# Nanobody replacements at the ketosteroid isomerase interface

The target is bacterial ketosteroid isomerase: MNTLDIANKLVDLCKQGKNDEAKALYASDAVSVEAITMPGAEQETRGLAAIKAKGEWWRANHEIHSASVTGPWPHGNRFVVGFQYDVTNKPSGRRMKMDEVGLFTIQDGKIVREEYFYAGGA

The starting nanobody, numbered sequentially along its chain, is: EVQLVESGGGLVQPGGSLRLSCAASGFTFSTKDIIGWVRRAPGKGEELVARILLKNGVTSYADSVKGRFTISADISKNTAYLQMNSLRVEDTAVYYCAKGLAKFGYSIGFFDYWGQGTLVTVSS

Predicted structure:
């Protein structure tokens, strides 16, 4: 699959809430990176198993009221996707709206890197 | 039970200062934690204004508060703080303390424990 094919498939699976199926698009050694740098802090989640565990933890701790996916916006071997959520954090009962953008890098027909950007400056 | 309890909010004039506190109860802050302060102004979404990584004390601030706000933590007192100086009317918001595990991420969406919030009103 080329970069646009992967981008369209990722967006389609995410719109359907098929997050586990979306991980089939990833390389086993893929890296997830927080775009916000904190000097001296570990910024990377390395390996598909760890990326899945992070997502599973997040979904276990949040009730999703609505979600939307915008994009994709491709460029070369990369593309951008927007994610918007209306969720309740289960431990606190806090309702929040999240607006984030993911930058995805493709190598050898697989996602090898994702980088997240968050609204609100953080 | 695990709780974060904020205090120190109130009414202050523009140019004034406040210090917010966030006390952890039912658990102990550790070097695995990231603590954040998030604010919600009337009619606006959430803004993550400050973070501290307890492992090494590294901090990060939103541009809107940089140079005016200082986050700190005292693990021995199980408490985090937000010193807010040179307050402006646009700083009026409910301020929430939040905690997450640093290994899961540093953004607002990865905080798993939240306080109930403390109101800060900046008004003449």
């Amino acid at each position: 699959m080329n970069t646009l094919d992967i981008a369209n498939k990722l967006v389609d699976l995410c719109k359907q809430g098929k997050n586990d199926e979306a991980k089939a698009l990833y390389a086993s050694d893929a890296v997830s990176v927080e775009a916000i740098t904190m000097p001296g802090a570990e910024q990377e989640t390395r390996g598909l198993a760890a990326i899945k565990a992070k997502g599973e933890w997040w979904r276990a701790n949040h009730e999703i009221h609505s979600a939307s996916v915008t994009g994709p916006w491709p460029h070369g071997n990369r593309f951008v996707v927007g994610f918007q959520y209306d969720v309740t954090n289960k431990p606190s009962g806090r309702r929040m709206k999240m607006d984030e953008v993911g930058l995805f890098t493709i190598q050898d027909g697989k996602i090898v890197r994702e980088e997240y950007f968050y609204a609100g400056g953080a | 039970e695990v709780q974060l309890v904020e205090s120190g909010g109130g009414l202050v004039q523009p140019g004034g200062s406040l210090r917010l506190s966030c006390a952890a109860s039912g658990f102990t802050f550790s070097t695995k934690d990231i603590i954040g302060w998030v604010r919600r102004a009337p009619g606006k979404g959430e803004e993550l204004v400050a973070r501290i990584l307890l492992k090494n004390g590294v901090t990060s601030y939103a541009d809107s508060v940089k140079g005016r706000f200082t986050i700190s933590a005292d693990i021995s007192k199980n408490t985090a703080y937000l010193q807010m100086n040179s307050l402006r009317v646009e700083d009026t918001a409910v301020y929430y303390c939040a905690k997450g595990l640093a290994k899961f991420g540093y953004s607002i969406g990865f905080f798993d424990y939240w306080g109930q919030g403390t109101l800060v009103t900046v008004s003449s």

All structures and effects on binding described here are computed predictions, not measurements.

## CDR3 and the CDR2 edge

What do Tyr106Trp, Ser107Gly and Phe111Glu do to binding, given that the binder's Tyr106 lies against target Glu34, Met38 and Ala41 to Gln43, Ser107 meets target Tyr118, and Phe111 grazes target Asn89?

They are predicted to impair it, so the starting design remains the reference. The mutant cannot be placed reliably on the target, and no single replacement can be blamed.

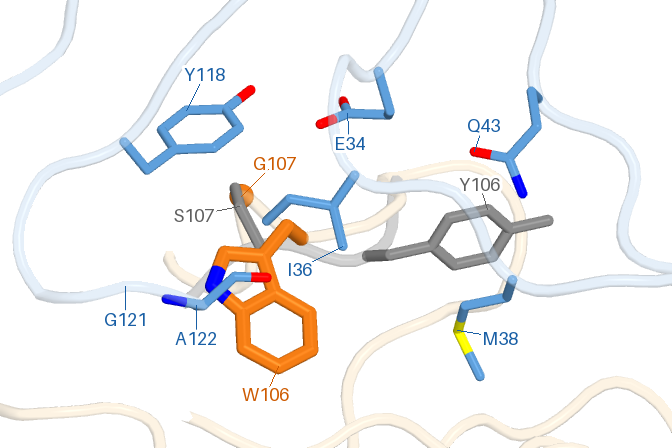
Tyr106Trp and Ser107Gly are overlaid on the reference pose, with old side chains gray, new ones orange, and target residues, including Glu34, Met38 and Tyr118, blue. Here and below, any dashes link polar atoms that lie close in one sampled model; the text follows the consensus of the predictions, so the two can differ.

Is the mutant with Val58Ala and Leu101Pro a stronger binder, when Val58 rests on target Met38 and Pro39 and Leu101 makes no lasting contact?

Yes, it is predicted to be stronger, and it becomes the reference. Ala58 keeps target Pro39, Pro101 reaches target Trp57, and binder Ser60 picks up target Met38. These gains may outweigh two losses: binder Asn56's hydrogen bond to target Gly40, and binder Phe110's contact with target Trp58.

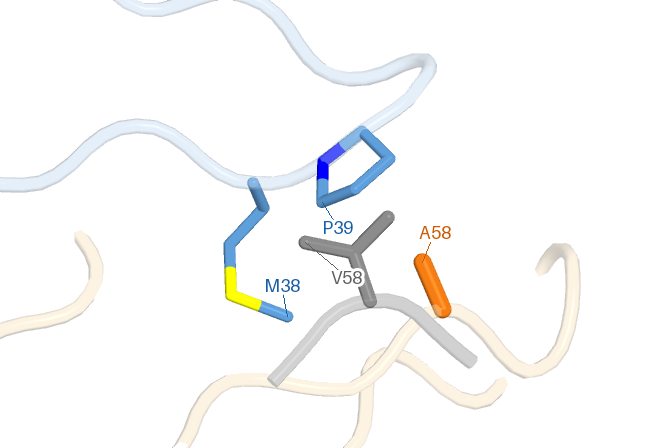
Val58Ala is shown beside target Met38 and Pro39.

## CDR3 along the target helix

Do Ala102Pro, Lys103Phe and Phe110Tyr hurt or help, where only Phe110 has steady partners, target Glu34 and Lys54?

They hurt predicted binding badly, and no dependable pose emerges. Proline restricts the backbone, so it might distort CDR3 even from a position outside the interface.

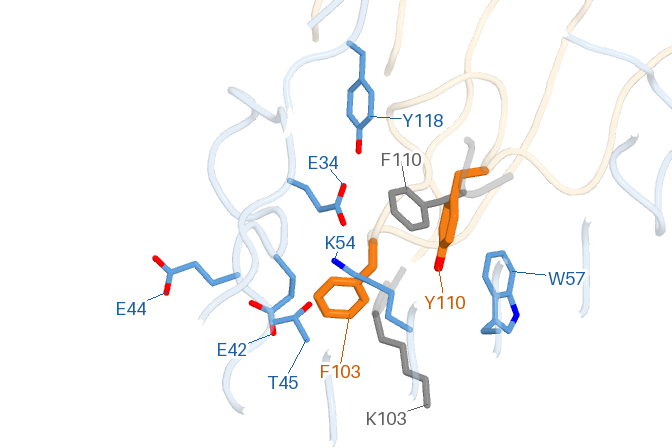
Phe110Tyr and Lys103Phe appear with target Glu34, Lys54 and Trp57.

Are Phe104Asn, Gly105Asn and Tyr113Phe positive, negative or null for affinity, with Phe104 against target Lys54 and Trp57, Gly105 brushing target Glu34, and Tyr113 on target Pro91?

Strongly negative, the prediction says. The binding geometry is uncertain, but a small, polar asparagine is probably a poor substitute for a ring lying against tryptophan and lysine's hydrocarbon stem.

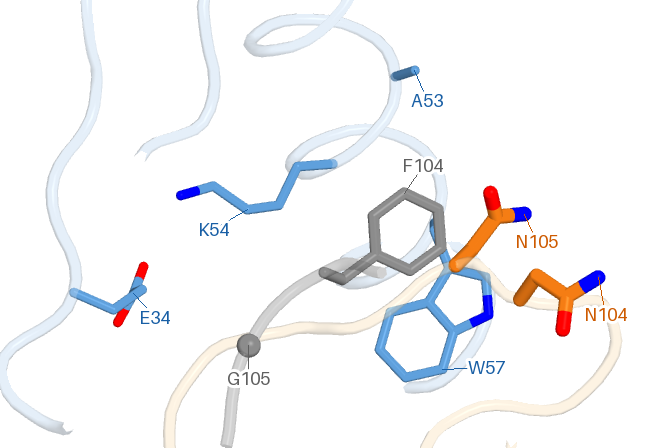
Phe104Asn and Gly105Asn are overlaid on the reference pose near target Glu34, Lys54 and Trp57.

Are Ser107Phe, Phe111Gln and Tyr113Phe enhancing, neutral or detrimental, given that Ser107 touches target Tyr118, Phe111's backbone now hydrogen-bonds to target Asn89, and Tyr113 meets target Pro91?

They are computed to be highly detrimental, leaving no trustworthy pose. Phenylalanine may crowd serine's site, or the loop may need the Phe111 ring for its shape.

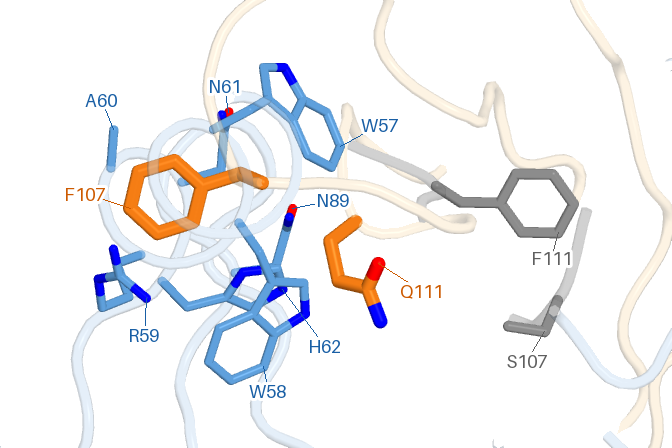
Ser107Phe and Phe111Gln are overlaid on the reference pose with target Trp57, Trp58 and Asn89.

Are Pro101Gly, Ser107Tyr and Phe110Tyr expected to increase affinity, when Pro101 contacts target Trp57, Ser107 target Tyr118, and Phe110 target Glu34 and Lys54?

No; a large decrease is expected, and the new contacts are unresolved. Glycine could loosen the loop, while position 107 again receives a ring it may have no room for.

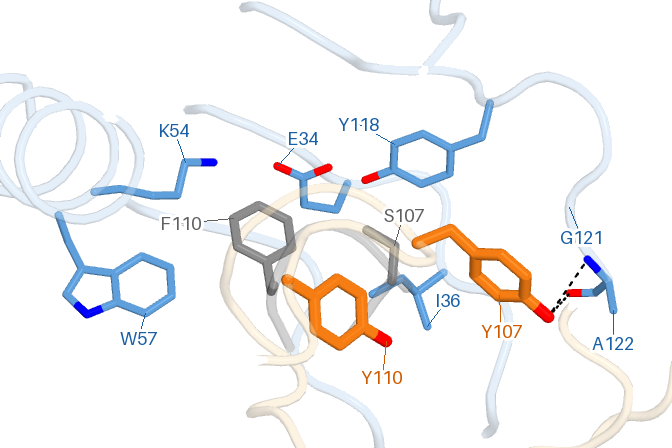
Ser107Tyr and Phe110Tyr appear with target Glu34, Lys54 and Tyr118.

How do Phe104Tyr and Tyr113Val affect binding, with Phe104 lying on target Lys54 and Trp57 and Tyr113 on target Pro91?

They have essentially no predicted effect, and the reference stays. Tyr104 keeps both partners, while Val113 loses steady contact. This suggests that position 104 accepts another aromatic ring and that the contact at 113 is dispensable.

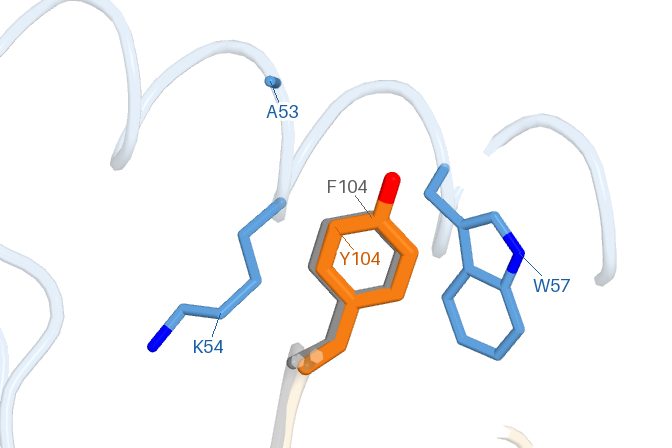
Phe104Tyr is shown with target Ala53, Lys54 and Trp57.

Do Pro101Val, Phe104Trp and Phe110Asn make a stronger binder, given that the outgoing residues together cover target Glu34, Lys54 and Trp57?

No, the mutant is predicted to bind about as well, and it is not kept. Trp104 holds target Lys54 and Trp57, Val101 disengages, Asn110 only skims the surface, and binder Ile34 gains target Met38. The larger ring or the added contact may offset the losses.

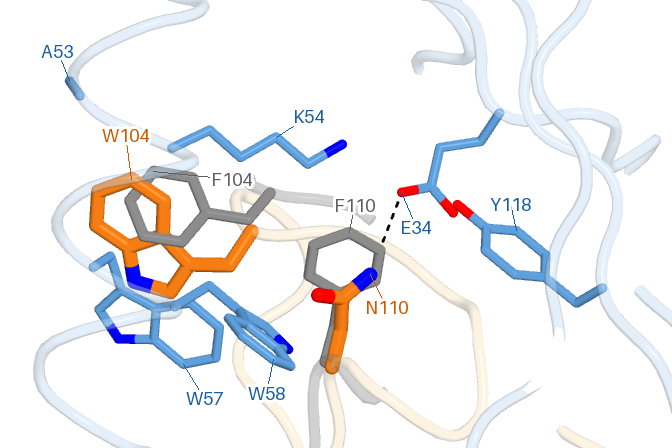
Phe104Trp and Phe110Asn appear with target Glu34, Lys54, Trp57 and Trp58.

## The target's Met38 loop and neighbouring surfaces

How do Phe104Asp, Tyr106Glu and Tyr113Ile rate for affinity, when Phe104 meets target Lys54 and Trp57, Tyr106 target Ile36, Met38 and Ala41, and Tyr113 target Pro91?

Very negative in the prediction, with no settled pose. Two rings on largely nonpolar patches give way to carboxylates, which are probably costly to pull out of water.

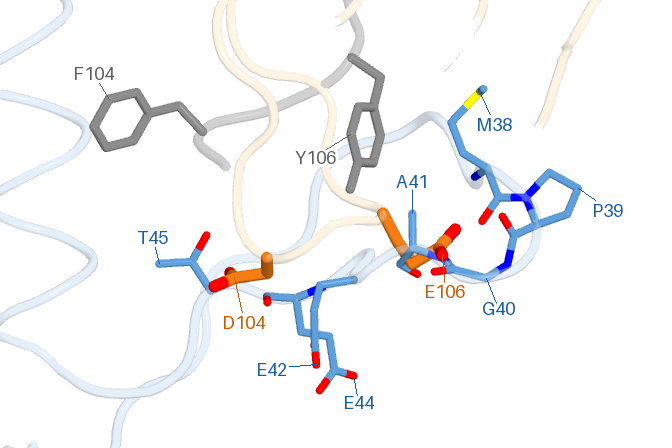
Tyr106Glu and Phe104Asp are overlaid on the reference pose with target Met38, Ala41 and Glu42.

Is pairing Arg51Ile with Phe111Thr enhancing, neutral or detrimental, where Arg51 leans on target Met38 and Phe111's backbone bonds to target Asn89?

It is predicted to be severely detrimental, and the mutant finds no clear placement. A backbone bond needs no particular side chain, so the old contacts do not readily explain this.

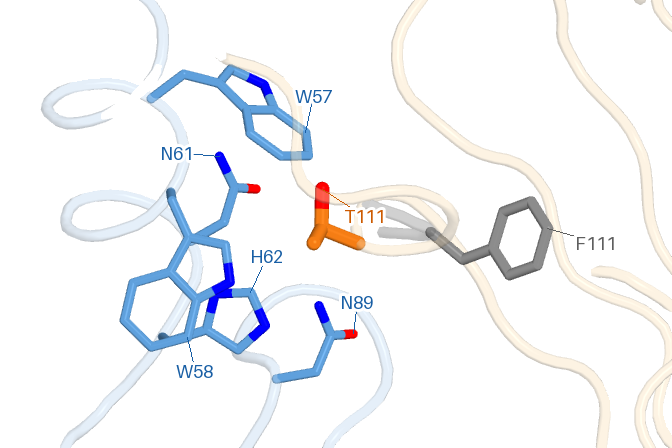
Phe111Thr is overlaid on the reference pose near target Trp57, Asn61 and Asn89.

Should Asn56Phe and Tyr106Leu raise affinity, with Asn56 just reaching target Pro39 and Gly40, and Tyr106 nestled against target Ile36, Met38 and Ala41?

No; a steep drop is expected, and the pose is unreliable. Hydrophobicity alone may not suffice at 106, although the bulky Phe56 could also be responsible.

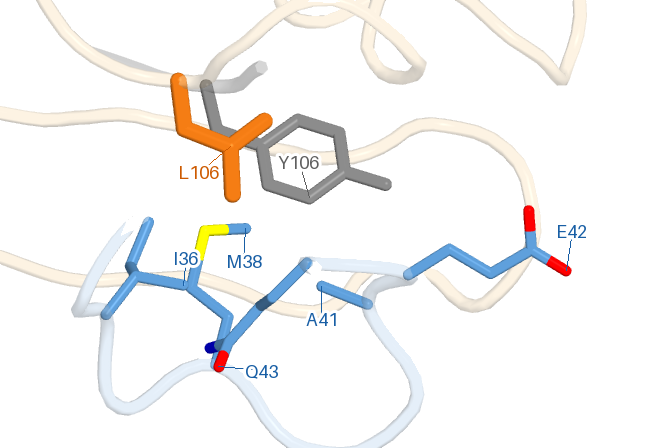
Tyr106Leu is shown with target Ile36, Met38 and Ala41.

Are Phe104Thr, Gly105Asn and Tyr106Ile expected to increase affinity, in a stretch that spans target Lys54, Trp57, Glu34 and the Met38 loop?

No; a large decrease is expected, without a credible pose. Branched side chains probably cannot reproduce the broad faces of two rings, and losing glycine may strain the backbone between them.

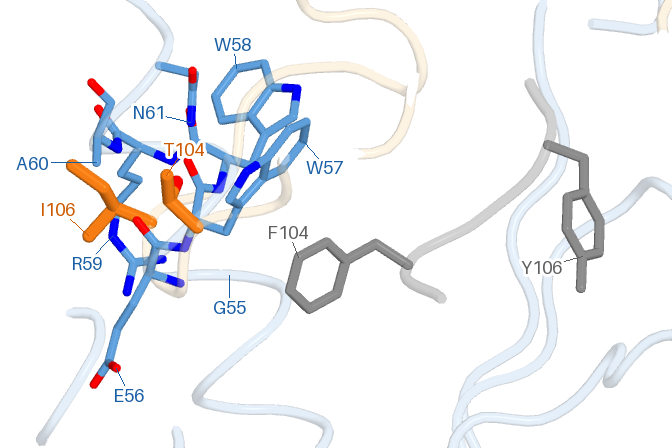
Tyr106Ile and Phe104Thr are overlaid on the reference pose with target Trp57, Trp58 and Asn61.

What happens to binding with Ala58Val, Ile108Ala and Phe110Tyr, when Ala58 touches target Pro39, Ile108 grazes target Ala122, and Phe110 meets target Glu34 and Lys54?

Predicted binding is impaired. Yet Val58 regains target Met38, and Tyr110 adds a hydrogen bond to target Glu34 and contact with target Trp57 and Trp58, while Ala108 stays peripheral. The contacts do not explain the decline.

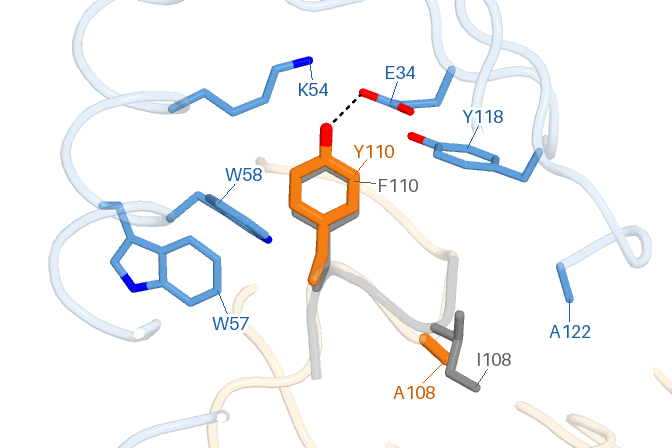
Phe110Tyr and Ile108Ala appear with target Glu34, Trp57, Trp58 and Ala122.

Does the mutant with Ile34Phe, Ala58Ser and Phe104Tyr bind more strongly, where binder Ile34 skims target Met38, Ala58 meets target Pro39, and Phe104 covers target Lys54 and Trp57?

Yes, modelled binding is stronger, and this becomes the reference. Ser58 adds a hydrogen bond to the backbone of target Pro39, Tyr104 keeps the same partners, and Phe34 has no steady contact. The new bond is a plausible cause, though it is not tested alone.

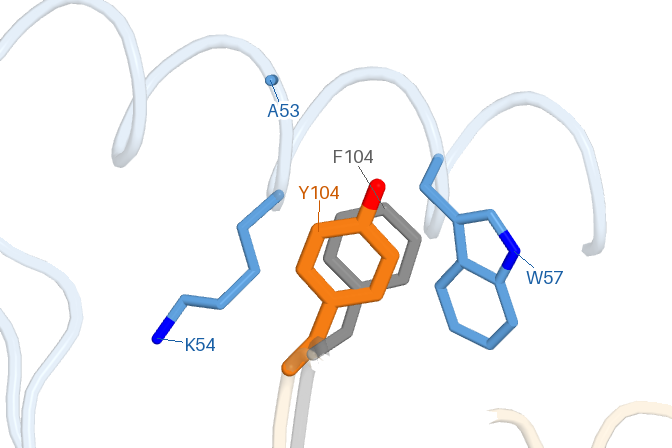
Phe104Tyr is drawn beside target Ala53, Lys54 and Trp57.

Do Leu53Asp, Tyr106Asp and Ser107Phe help or hurt, given that Leu53 and Tyr106 share target Met38 and Ala41, and Ser107 meets target Tyr118?

They are predicted to hurt greatly, and no firm pose results. Two negative charges probably suit this nonpolar patch poorly, and position 107 again gains bulk.

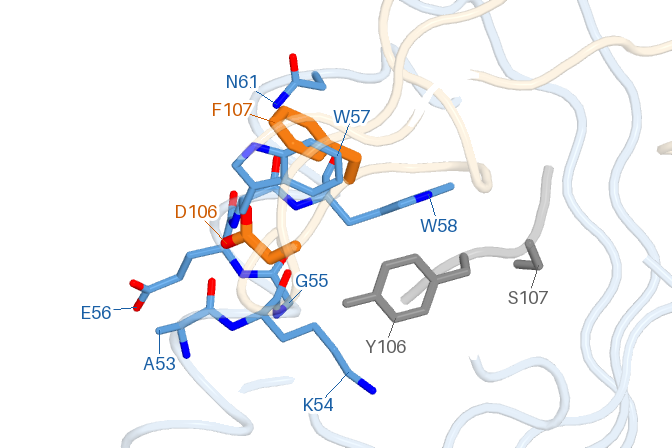
Tyr106Asp and Ser107Phe are overlaid on the reference pose with target Lys54, Trp57 and Trp58.

## Around target Glu34 and Tyr118

Are Thr59Ser and Phe110Glu positive, negative or null, with Thr59 lightly touching target Met38 and Pro39, and Phe110 against target Glu34 and Lys54?

Sharply negative for computed affinity, with the pose left uncertain. Since neutral asparagine is tolerated at 110 in another mutant, repulsion from target Glu34 is a likelier cause than loss of the ring.

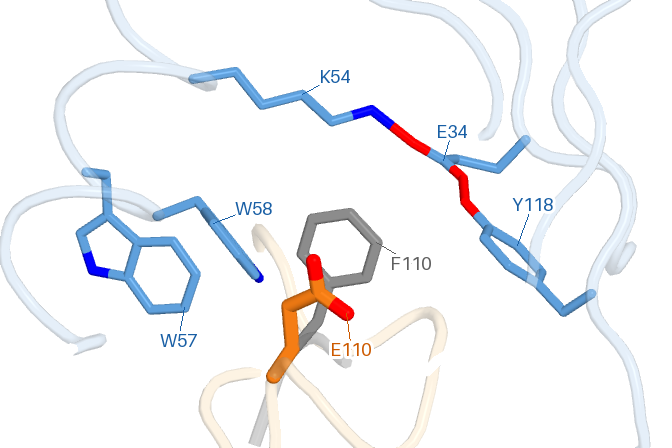
Phe110Glu is shown with target Glu34, Lys54 and Tyr118.

Are Arg51Asn, Ser58Ala and Gly109His enhancing, neutral or detrimental, when Arg51 rests on target Met38, Ser58 hydrogen-bonds to target Pro39, and Gly109's backbone bonds to target Trp58?

Enhancing, by prediction, and the mutant becomes the reference. His109 keeps the backbone bond and reaches target Met98, Glu100 and Tyr118, while binder Tyr106 regains target Ile36. Asn51 and Ala58 keep their partners, though serine's hydrogen bond is gone. Histidine plausibly fills space that glycine leaves empty over the target's strands.

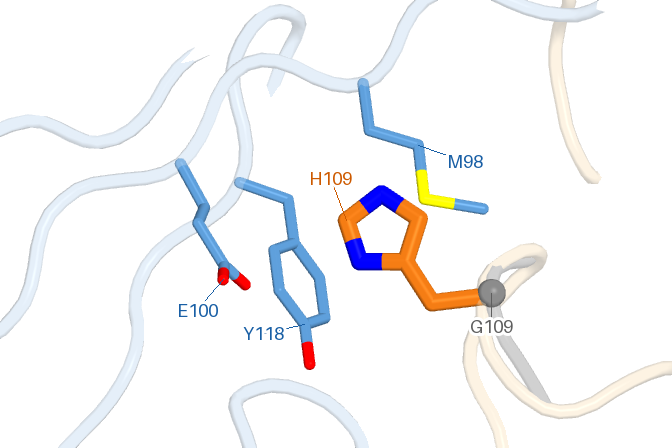
Gly109His appears with target Met98, Glu100 and Tyr118.

Is higher affinity expected from Asn51Gly, Pro101Phe and Ser107Met, where Asn51 meets target Met38, Pro101 target Trp57, and Ser107 target Ile36 and Tyr118?

No; a large decrease is expected. Met107 keeps both partners, but Gly51 and Phe101 scarcely reach theirs. Despite gains elsewhere, the binder's His109, Asp112 and Trp114 lose target Glu100, Asn89 and Met96 respectively, which suggests that CDR3 shifts.

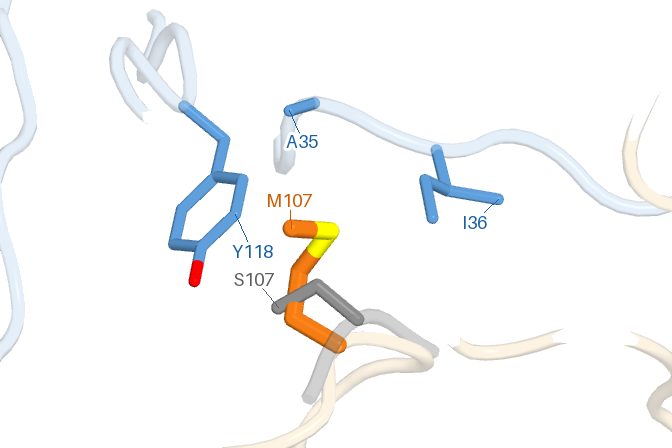
Ser107Met is shown with target Ala35, Ile36 and Tyr118.

## The whole interface

The best design overall carries Ile34Phe, Arg51Asn, Val58Ala, Leu101Pro, Phe104Tyr and Gly109His: EVQLVESGGGLVQPGGSLRLSCAASGFTFSTKDFIGWVRRAPGKGEELVANILLKNGATSYADSVKGRFTISADISKNTAYLQMNSLRVEDTAVYYCAKGPAKYGYSIHFFDYWGQGTLVTVSS

Its predicted binding is far better than that of the start, with moderate confidence in the modelled interface.

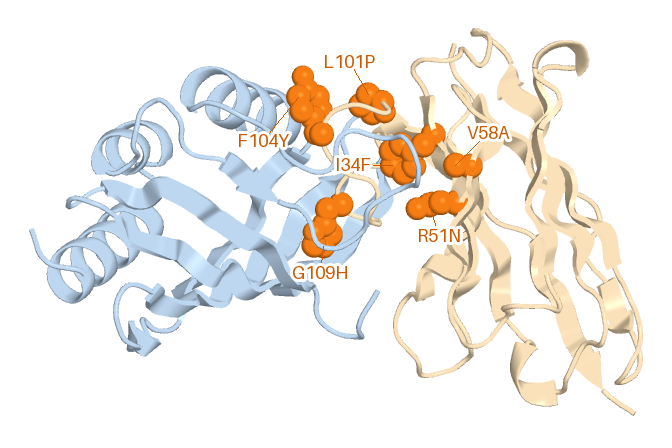
The final complex shows the target in pale blue, the binder in pale orange, and side chains that differ from the start as orange spheres.

What does this target want from a binder?

Replacements always come in groups here, so each preference is an inference. In CDR3, the predictions favor an aromatic ring at 104 against target Lys54 and Trp57, tyrosine at 106 on the target's Met38 loop, serine at 107 beside target Tyr118, and histidine at 109 over the target's strands. Proline suits position 101 but appears replaceable. In CDR2, they favor a small alanine or serine at 58, next to target Pro39. The framework contributes untested contacts, including Glu46's salt bridge to target Arg94 and Trp114 against target Ser92, Arg94 and Met96.

The predictions disfavor mutants with acidic side chains at binder positions 53, 104, 106 or 110, glycine or bulk at 107, or tyrosine at 110. They also favor leaving Phe111 alone, even though its ring makes little contact with the target.